Researcher: A proline within a helix stands out at this site on Group-specific protein.

The target is: MYWQQKIPYLIGRPIGISFINGQGTSGVLCSAHDGQLYVYEYLYQAQFAMKHYDYRQIQDIHAFPNCPHQNPLY

The starting antibody Fv is: VH: EVQLQQSGTVLARPGASVKMSCKASGYNFGGYLIHWVKQRPGQGLEWIGTIARGIDFISYNQKFKGKAKLTAVTSASTAYMEVSSLTNEDSAVYYCTRAKIGGGPGLDYWGQGTSVTVSS VL: DVLMTQTPLSLPVSLGDQASISCRSSQSIYDEDILNQLEWYLQKPGQSPKLLIYKVSNRYSGVPDRFSGSGSGTDFTLKISRVEAEDLGVYYCFQSTNGSTFGGGTKLEIK

The predicted pose of the binder on its target:
């Protein structure tokens, strides 16, 4: 799959995941093995969970962009 | 000190297979991809494929699918490449080199190369 | 498959000259998530290649500032502001945005 080629570049980064069923999620891509992506996701309050997603359910993955206008303005 | 130590020179007959090794030391092997690169005498660099067992990642140059097989043993910090059905066109120096998983400066350390000569 | 075409194939120079080496891809190597994964390598006779530039324009540790890289999309350039004897050899570009592909090489040699 095209998106799998990006895995080595996106390990350790916050990503968005789109699923074949049209849903999505986001979190930090921590690892990938055994046909699964392991994503550290925010749930609520101060709670995070490691979730895993089967490659066959995934349509694409994307890195989060930097915030616009993060450079100093004068 | 980061090192990639490759196995020694191979003299092989046409039709045989050769399996060469690339032993890593001085860094966390599981945090890196291993790339394999071919260079025929007097010619340029040609990418063969890459492997990272820690993330179940493997990718081949289409030209080398079925010709080269990449494997690795993380506990031994060693990557392997097997080249099958050897012909004269497979006579080359084969390099291993690493790239950091999660992005980094590229192919920053290279092995010394394994010379393969295929003769009739 | 992405082809990488380097020009010139051979670049004769005098020491102290500026040198410019071009690398052009058959299709864009830009990706919105990983940008342009383009690198430059120098291989001296009898040696393994050495990394000079990564992600188009970043010098690898220990690489002199007379080396600079630029470009985007399909067009990339390596410049050497003042060629020294230690800079002679064959230069390769390498893209890893879409598959992985080396350019054909450019030999930097004395006139």
């Amino acid at each position: 799959m095209y998106w799998q080629q990006k895995i080595p570049y996106l390990i350790g980064r916050p990503i968005g995941i789109s699923f074949i069923n049209g849903q999505g999620t986001s979190g930090v891509l921590c690892s990938a093995h055994d046909g699964q992506l392991y994503v550290y996701e925010y749930l609520y309050q101060a709670q995070f969970a490691m979730k895993h997603y089967d490659y066959r359910q995934i349509q694409d993955i994307h890195a989060f962009p930097n915030c616009p206008h993060q450079n100093p303005l004068y | 000190e980061v090192q990639l130590q490759q196995s020694g020179t191979v003299l092989a007959r046409p039709g045989a297979s050769v399996k060469m090794s690339c032993k890593a030391s001085g860094y966390n092997f599981g945090g890196y991809l291993i790339h394999w690169v071919k260079q025929r005498p007097g010619q340029g660099l040609e990418w063969i494929g890459t492997i990272a067992r820690g993330i179940d990642f493997i990718s081949y140059n289409q030209k080398f699918k079925g010709k080269a097989k990449l494997t690795a043993v993380t506990s031994a910090s060693t990557a392997y490449m097997e080249v099958s059905s050897l012909t004269n066109e497979d006579s080359a120096v084969y390099y291993c080199t690493r790239a950091k998983i999660g992005g980094g400066p590229g192919l920053d350390y290279w092995g010394q190369g394994t010379s393969v000569t295929v003769s009739s | 498959d992405v082809l990488m075409t380097q020009t010139p194939l051979s670049l004769p120079v005098s020491l102290g000259d500026q040198a410019s080496i071009s690398c052009r891809s058959s299709q864009s190597i830009y990706d919105e998530d990983i940008l342009n994964q383009l690198e430059w390598y120098l291989q001296k006779p009898g040696q393994s290649p050495k990394l000079l530039i990564y992600k188009v324009s970043n010098r690898y540790s220990g690489v002199p500032d007379r080396f600079s890289g630029s470009g985007s999309g399909t067009d990339f350039t390596l410049k050497i502001s003042r060629v020294e004897a230690e800079d002679l050899g064959v230069y390769y570009c390498f893209q890893s945005t879409n598959g992985s592909t080396f350019g054909g090489g450019t030999k930097l040699e004395i006139k």

How do they meet?

Modeller: Heavy-chain loops surround that proline, target P8, while the light chain reaches target Y2, K6, Y9 and H62. Numbering is sequential along each chain. All structures, and all verdicts on binding, are computed rather than measured.

Researcher: Suppose someone swaps in heavy G to L at position 30, I to L at 101 and L to M at 107. Is that an upgrade?

Modeller: Yes, a predicted upgrade. Heavy 101 moves from target I11 to P8, which heavy L33 stops touching. Heavy 30 and 107 make no lasting contact before or after. Leucine may fit the proline ring better, but no mutation is isolated. This design becomes the template, the running best.

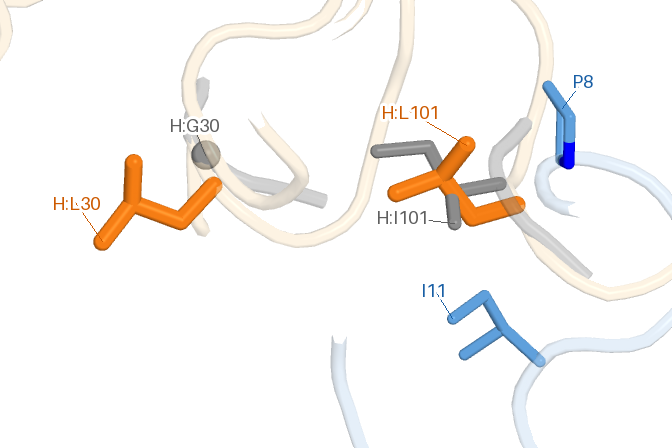
Heavy I to L at 101 and G to L at 30, with old side chains gray, new ones orange, and target P8 and I11 blue. In every panel, a dashed line is a polar contact in that particular model; the discussion ignores those that don't recur across predictions.

Researcher: How do heavy L to I at position 101, heavy G to L at 102 and light D to M at 33 affect affinity?

Modeller: Predicted affinity falls sharply, and no reliable complex emerges. In the template, heavy G102 hydrogen-bonds to target P8, backbone to backbone. Light D33 forms a salt bridge with target K6 and hydrogen bonds with H62 and A63. Methionine cannot replace that polar network, which may contribute.

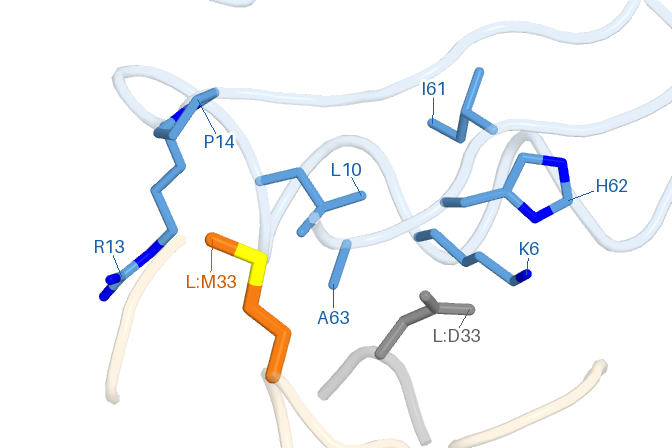
Light D to M at 33, with target K6, H62 and A63.

Researcher: Do heavy A to E at position 99 and light Q to L at 37 impair binding?

Modeller: No, modelled binding improves, and both join the template. Heavy 99 now grazes target Y9, while light 37 stays against it, perhaps suiting the ring better as leucine. Heavy L33 regains target P8, and light S96 loses its hydrogen bonds to Y9. Either mutation could be responsible.

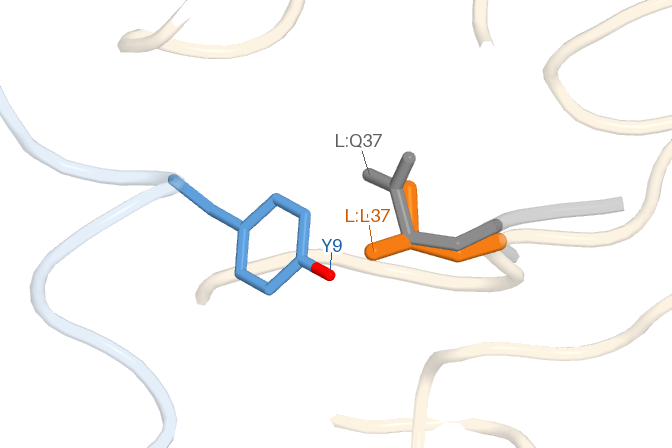
Light Q to L at 37, with target Y9.

Researcher: I'm considering ordering heavy I to L at position 55, heavy F to I at 57 and light I to V at 34. Better or worse than the template?

Modeller: Worse; predicted binding drops. Heavy 55 trades target P8 for S31, and heavy 57 loses Q5. Light V34 and D31 reach target M1, apparently without making up for the thinner helix packing.

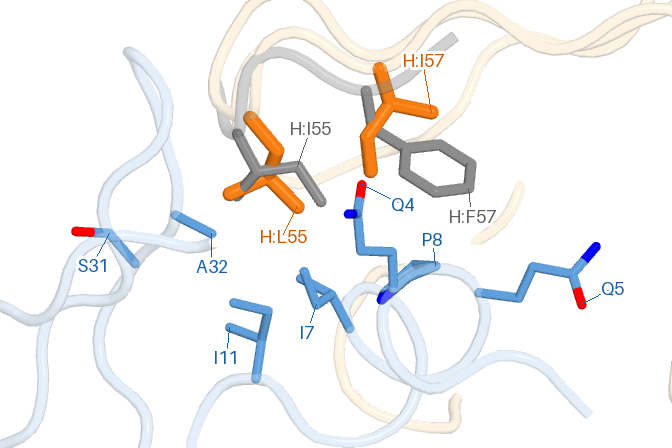
Heavy I to L at 55 and F to I at 57, with target Q5, P8 and S31.

Researcher: Would light I to L at position 34 be an upgrade?

Modeller: No, the prediction is more of a wash. Both similarly sized hydrophobic side chains rest against target Y9. The template keeps isoleucine.

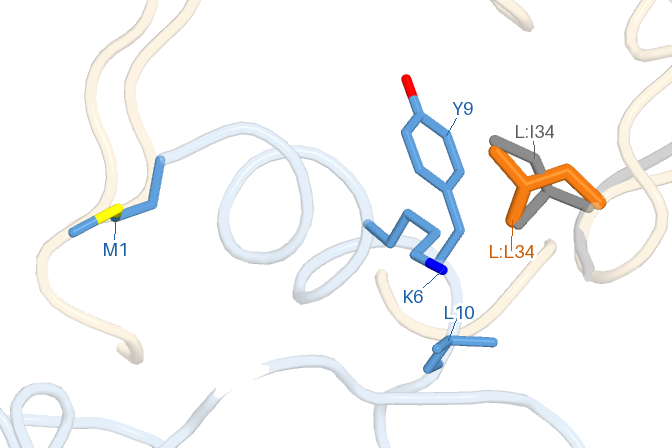
Light I to L at 34, with target Y9 and L10.

Researcher: Evaluate heavy G to P at position 54, I to V at 55 and G to Y at 102.

Modeller: Computed affinity decreases greatly, with no dependable placement. In the template, heavy G54 brushes target A32, heavy I55 covers P8, I11 and A32, and heavy G102 bonds to P8. Replacing flexible glycines may distort the loops, and valine offers less surface.

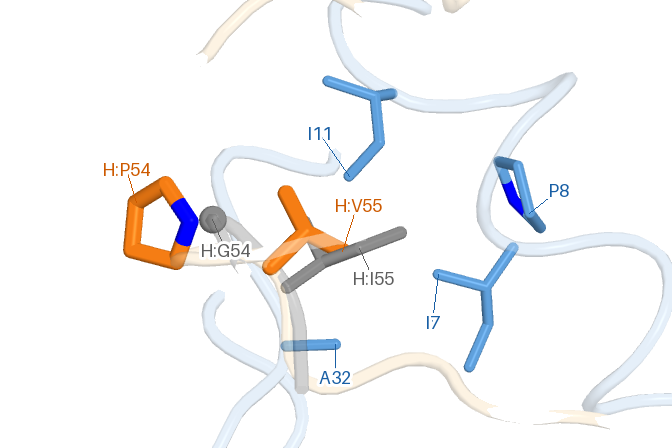
Heavy I to V at 55 and G to P at 54, with target P8, I11 and A32.

Researcher: Do heavy F to L at position 57, E to D at 99 and G to P at 102 impair binding?

Modeller: Yes, predicted binding is severely impaired, and the new contacts are uncertain. Proline lacks an amide hydrogen and restricts the backbone, potentially breaking the bond to target P8. Removing the aromatic ring from target Q5 and P8, or shortening the acid near Y9, could also matter.

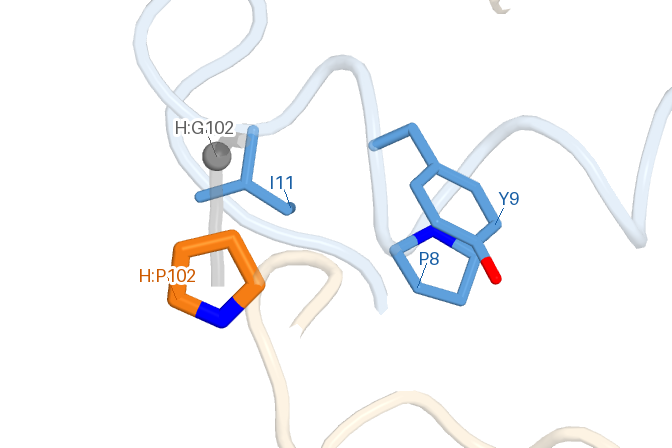
Heavy G to P at 102, with target P8, Y9 and I11.

Researcher: If I order heavy E to M at position 99, heavy L to I at 101 and light L to Q at 37, should I expect better or worse binding?

Modeller: Expect far worse. Heavy 101, which touches both target P8 and I11 in this template, keeps only I11. Heavy M99 and light Q37 lie against target Y9, and hydrogen bonds appear elsewhere. Losing the leucines may outweigh those gains.

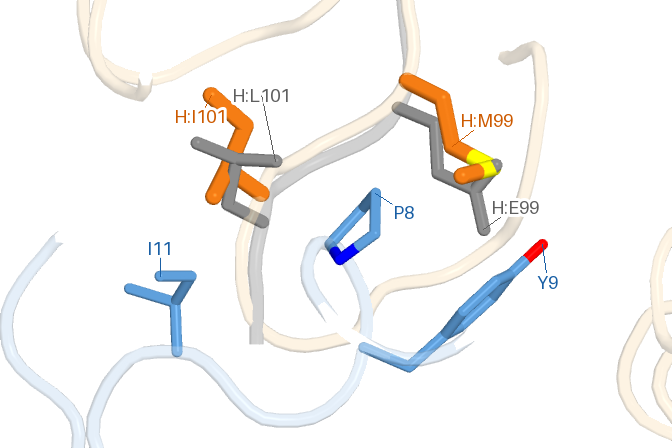
Heavy L to I at 101 and E to M at 99, with target P8, Y9 and I11.

Researcher: Suppose we swap in light N to Y at position 98. An upgrade?

Modeller: Yes, a computed upgrade, which the template adopts. Asparagine has no stable contact, whereas tyrosine reaches target Y2, plausibly burying more aromatic surface.

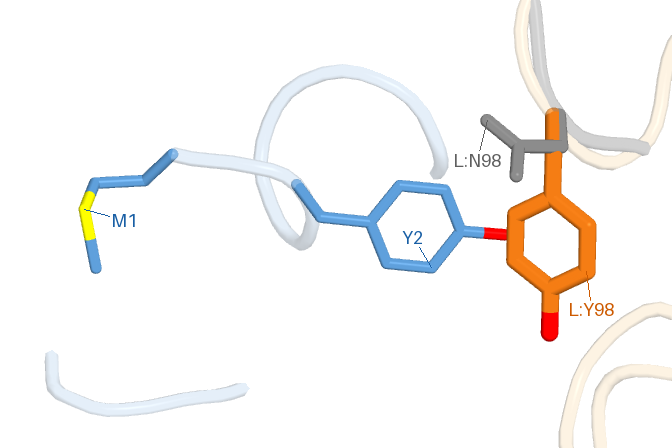
Light N to Y at 98, with target M1 and Y2.

Researcher: What is the effect of heavy G to E at position 103, heavy M to L at 107 and light L to Q at 37?

Modeller: Predicted affinity decreases. Heavy 103 goes from skimming target P8 and Y9 to a salt bridge with R13. Light 37 still meets target Y9, and light S96 regains its hydrogen bonds there. These contacts don't explain the decline.

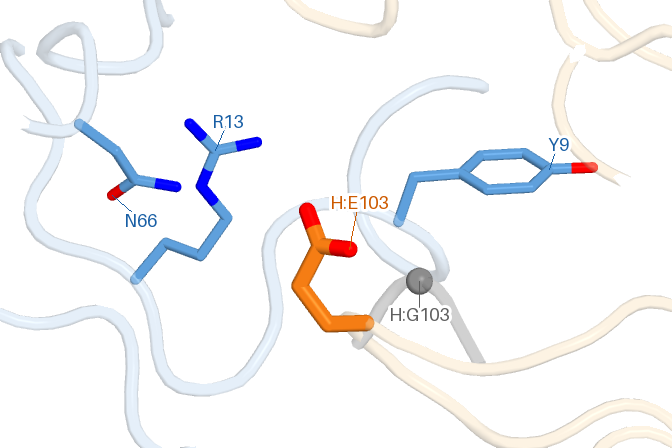
Heavy G to E at 103, with target Y9 and R13.

Researcher: Does heavy L to I at position 101 with light L to Q at 37 impair binding?

Modeller: Yes, modelled binding suffers badly, leaving no trustworthy arrangement. The template's leucines cover target P8, I11 and Y9. This suggests that at least one matters, without showing which.

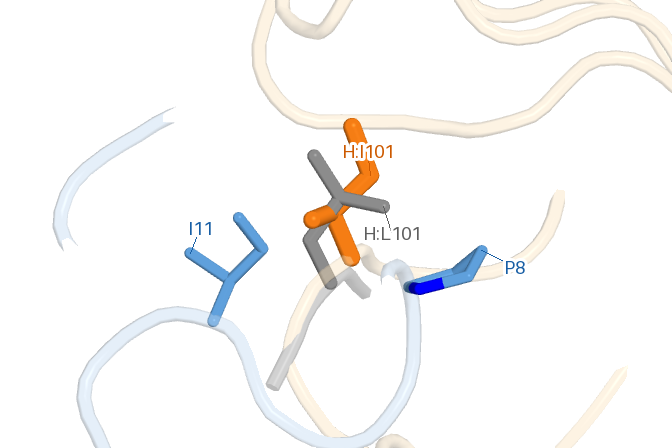
Heavy L to I at 101, with target P8 and I11.

Researcher: I could order heavy D to N at position 56, heavy F to Q at 57 and light D to E at 31. Better or worse?

Modeller: Far worse in prediction, with no convincing pose. Heavy D56 touches target H33 and hydrogen-bonds to D34's backbone despite their like charges. Any relief from neutralizing it may be outweighed by losing heavy F57's ring against target Q5 and P8. Light D31 only grazes target Y2 and K6.

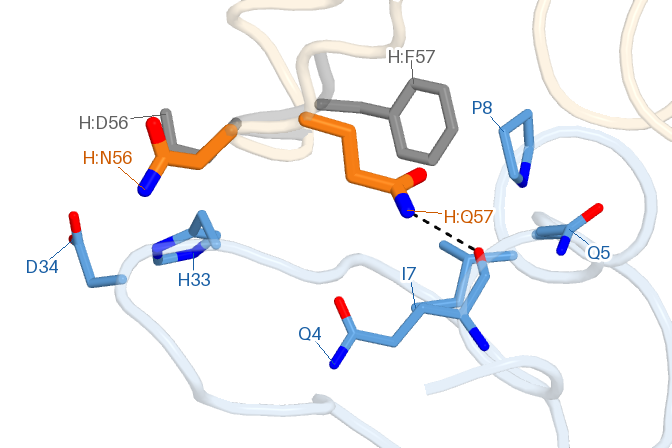
Heavy D to N at 56 and F to Q at 57, with target Q5, P8, H33 and D34.

Researcher: Would swapping in heavy L to F at position 101 be an upgrade?

Modeller: No, a large predicted downgrade. Like isoleucine, phenylalanine touches target I11 but misses P8. Leucine's shape seems to matter beyond hydrophobicity alone.

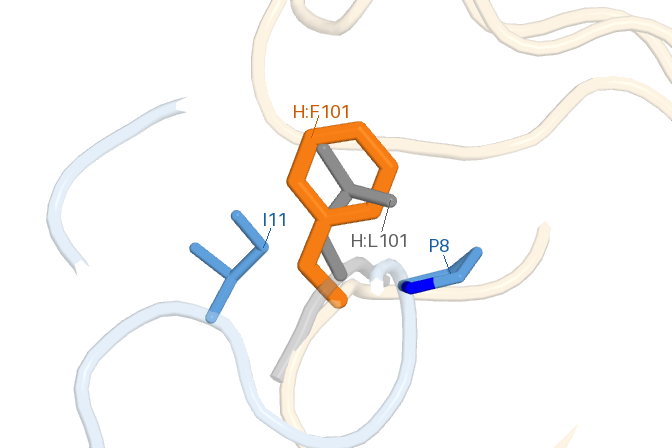
Heavy L to F at 101, with target P8 and I11.

Researcher: Evaluate light S to P at position 96.

Modeller: Computed affinity decreases steeply. Proline presses against target Y9, which serine only brushes, and heavy E99 gains packing and a hydrogen bond there. However, light I34 loses target Y9 and heavy L101 loses I11, so the rigid ring may displace useful packing.

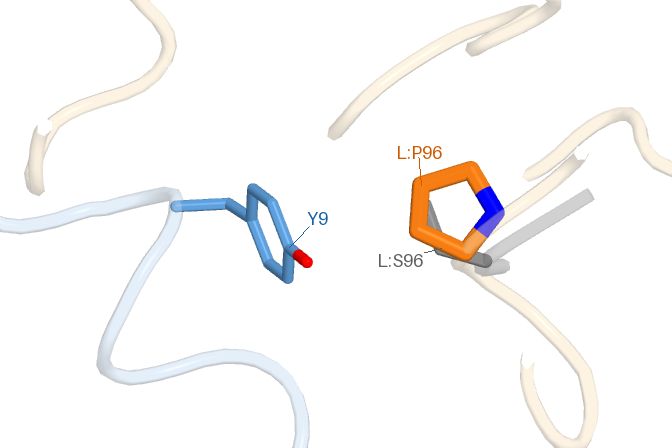
Light S to P at 96, with target Y9.

Researcher: Does heavy I to M at position 55 impair binding?

Modeller: Yes, predicted binding is greatly impaired. Methionine keeps target P8, I11 and A32 and adds I7, but heavy D56 loses its packing against H33. The longer, more flexible side chain may unsettle the loop.

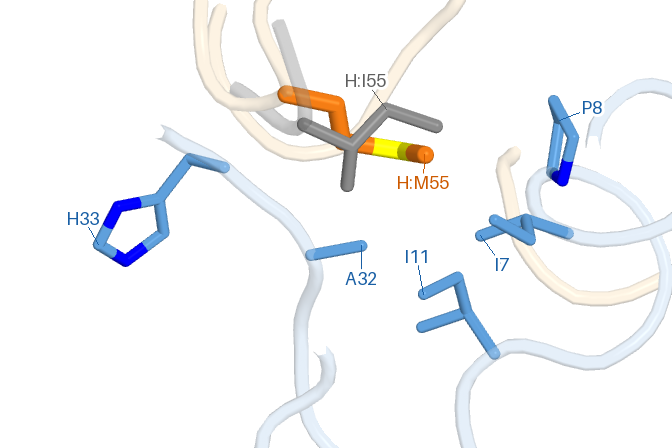
Heavy I to M at 55, with target I7, P8, I11, A32 and H33.

Researcher: Before I order light Y to L at position 98, is it better or worse than the template?

Modeller: Worse; expected binding drops. Like asparagine, leucine fails to hold target Y2, suggesting that tyrosine's reach or ring matters.

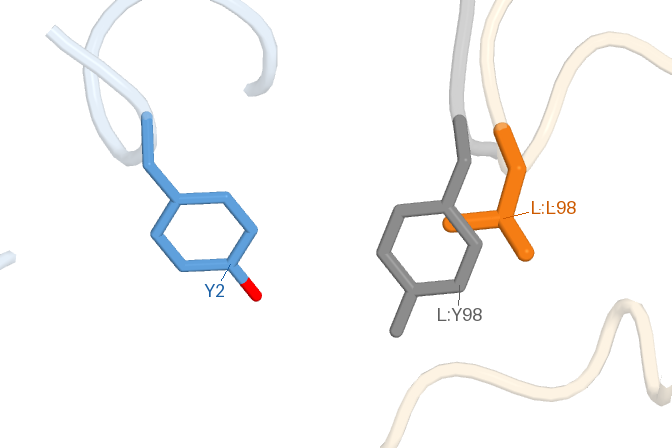
Light Y to L at 98, with target Y2.

Researcher: Which design is best overall?

Modeller: The one carrying heavy L30, E99, L101 and M107 with light L37 and Y98: VH: EVQLQQSGTVLARPGASVKMSCKASGYNFLGYLIHWVKQRPGQGLEWIGTIARGIDFISYNQKFKGKAKLTAVTSASTAYMEVSSLTNEDSAVYYCTREKLGGGPGMDYWGQGTSVTVSS VL: DVLMTQTPLSLPVSLGDQASISCRSSQSIYDEDILNLLEWYLQKPGQSPKLLIYKVSNRYSGVPDRFSGSGSGTDFTLKISRVEAEDLGVYYCFQSTYGSTFGGGTKLEIK

It is predicted to bind far better than the start, with moderate confidence in its interface.

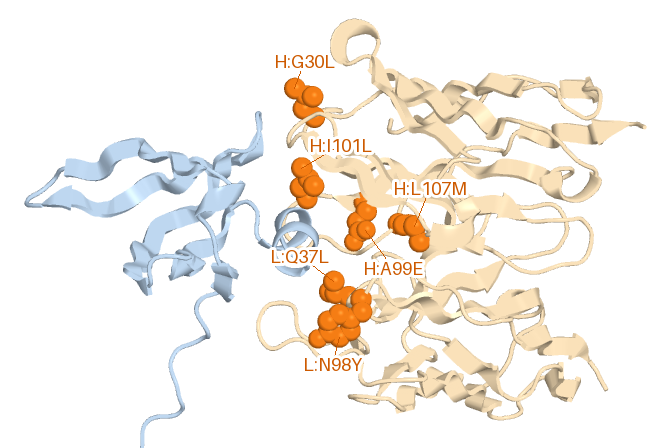
The final complex, with the target pale blue, the binder pale orange and side chains that differ from the start as orange spheres.

Researcher: What does this target want from a binder?

Modeller: The predictions favor closely fitted hydrophobic side chains around target P8 and I11, particularly isoleucine at heavy 55 and leucine at heavy 101. They favor tyrosine at light 98 against target Y2, and accept isoleucine or leucine at light 34 against Y9.

Grouped mutations give less direct support for leucine at light 37, an aromatic ring at heavy 57, glycine at heavy 102 for its backbone bond, and aspartate at light 33 facing target K6 and H62.

The predictions argue against phenylalanine at heavy 101, methionine at heavy 55, proline at light 96, and trading well-fitted packing for extra polar contacts.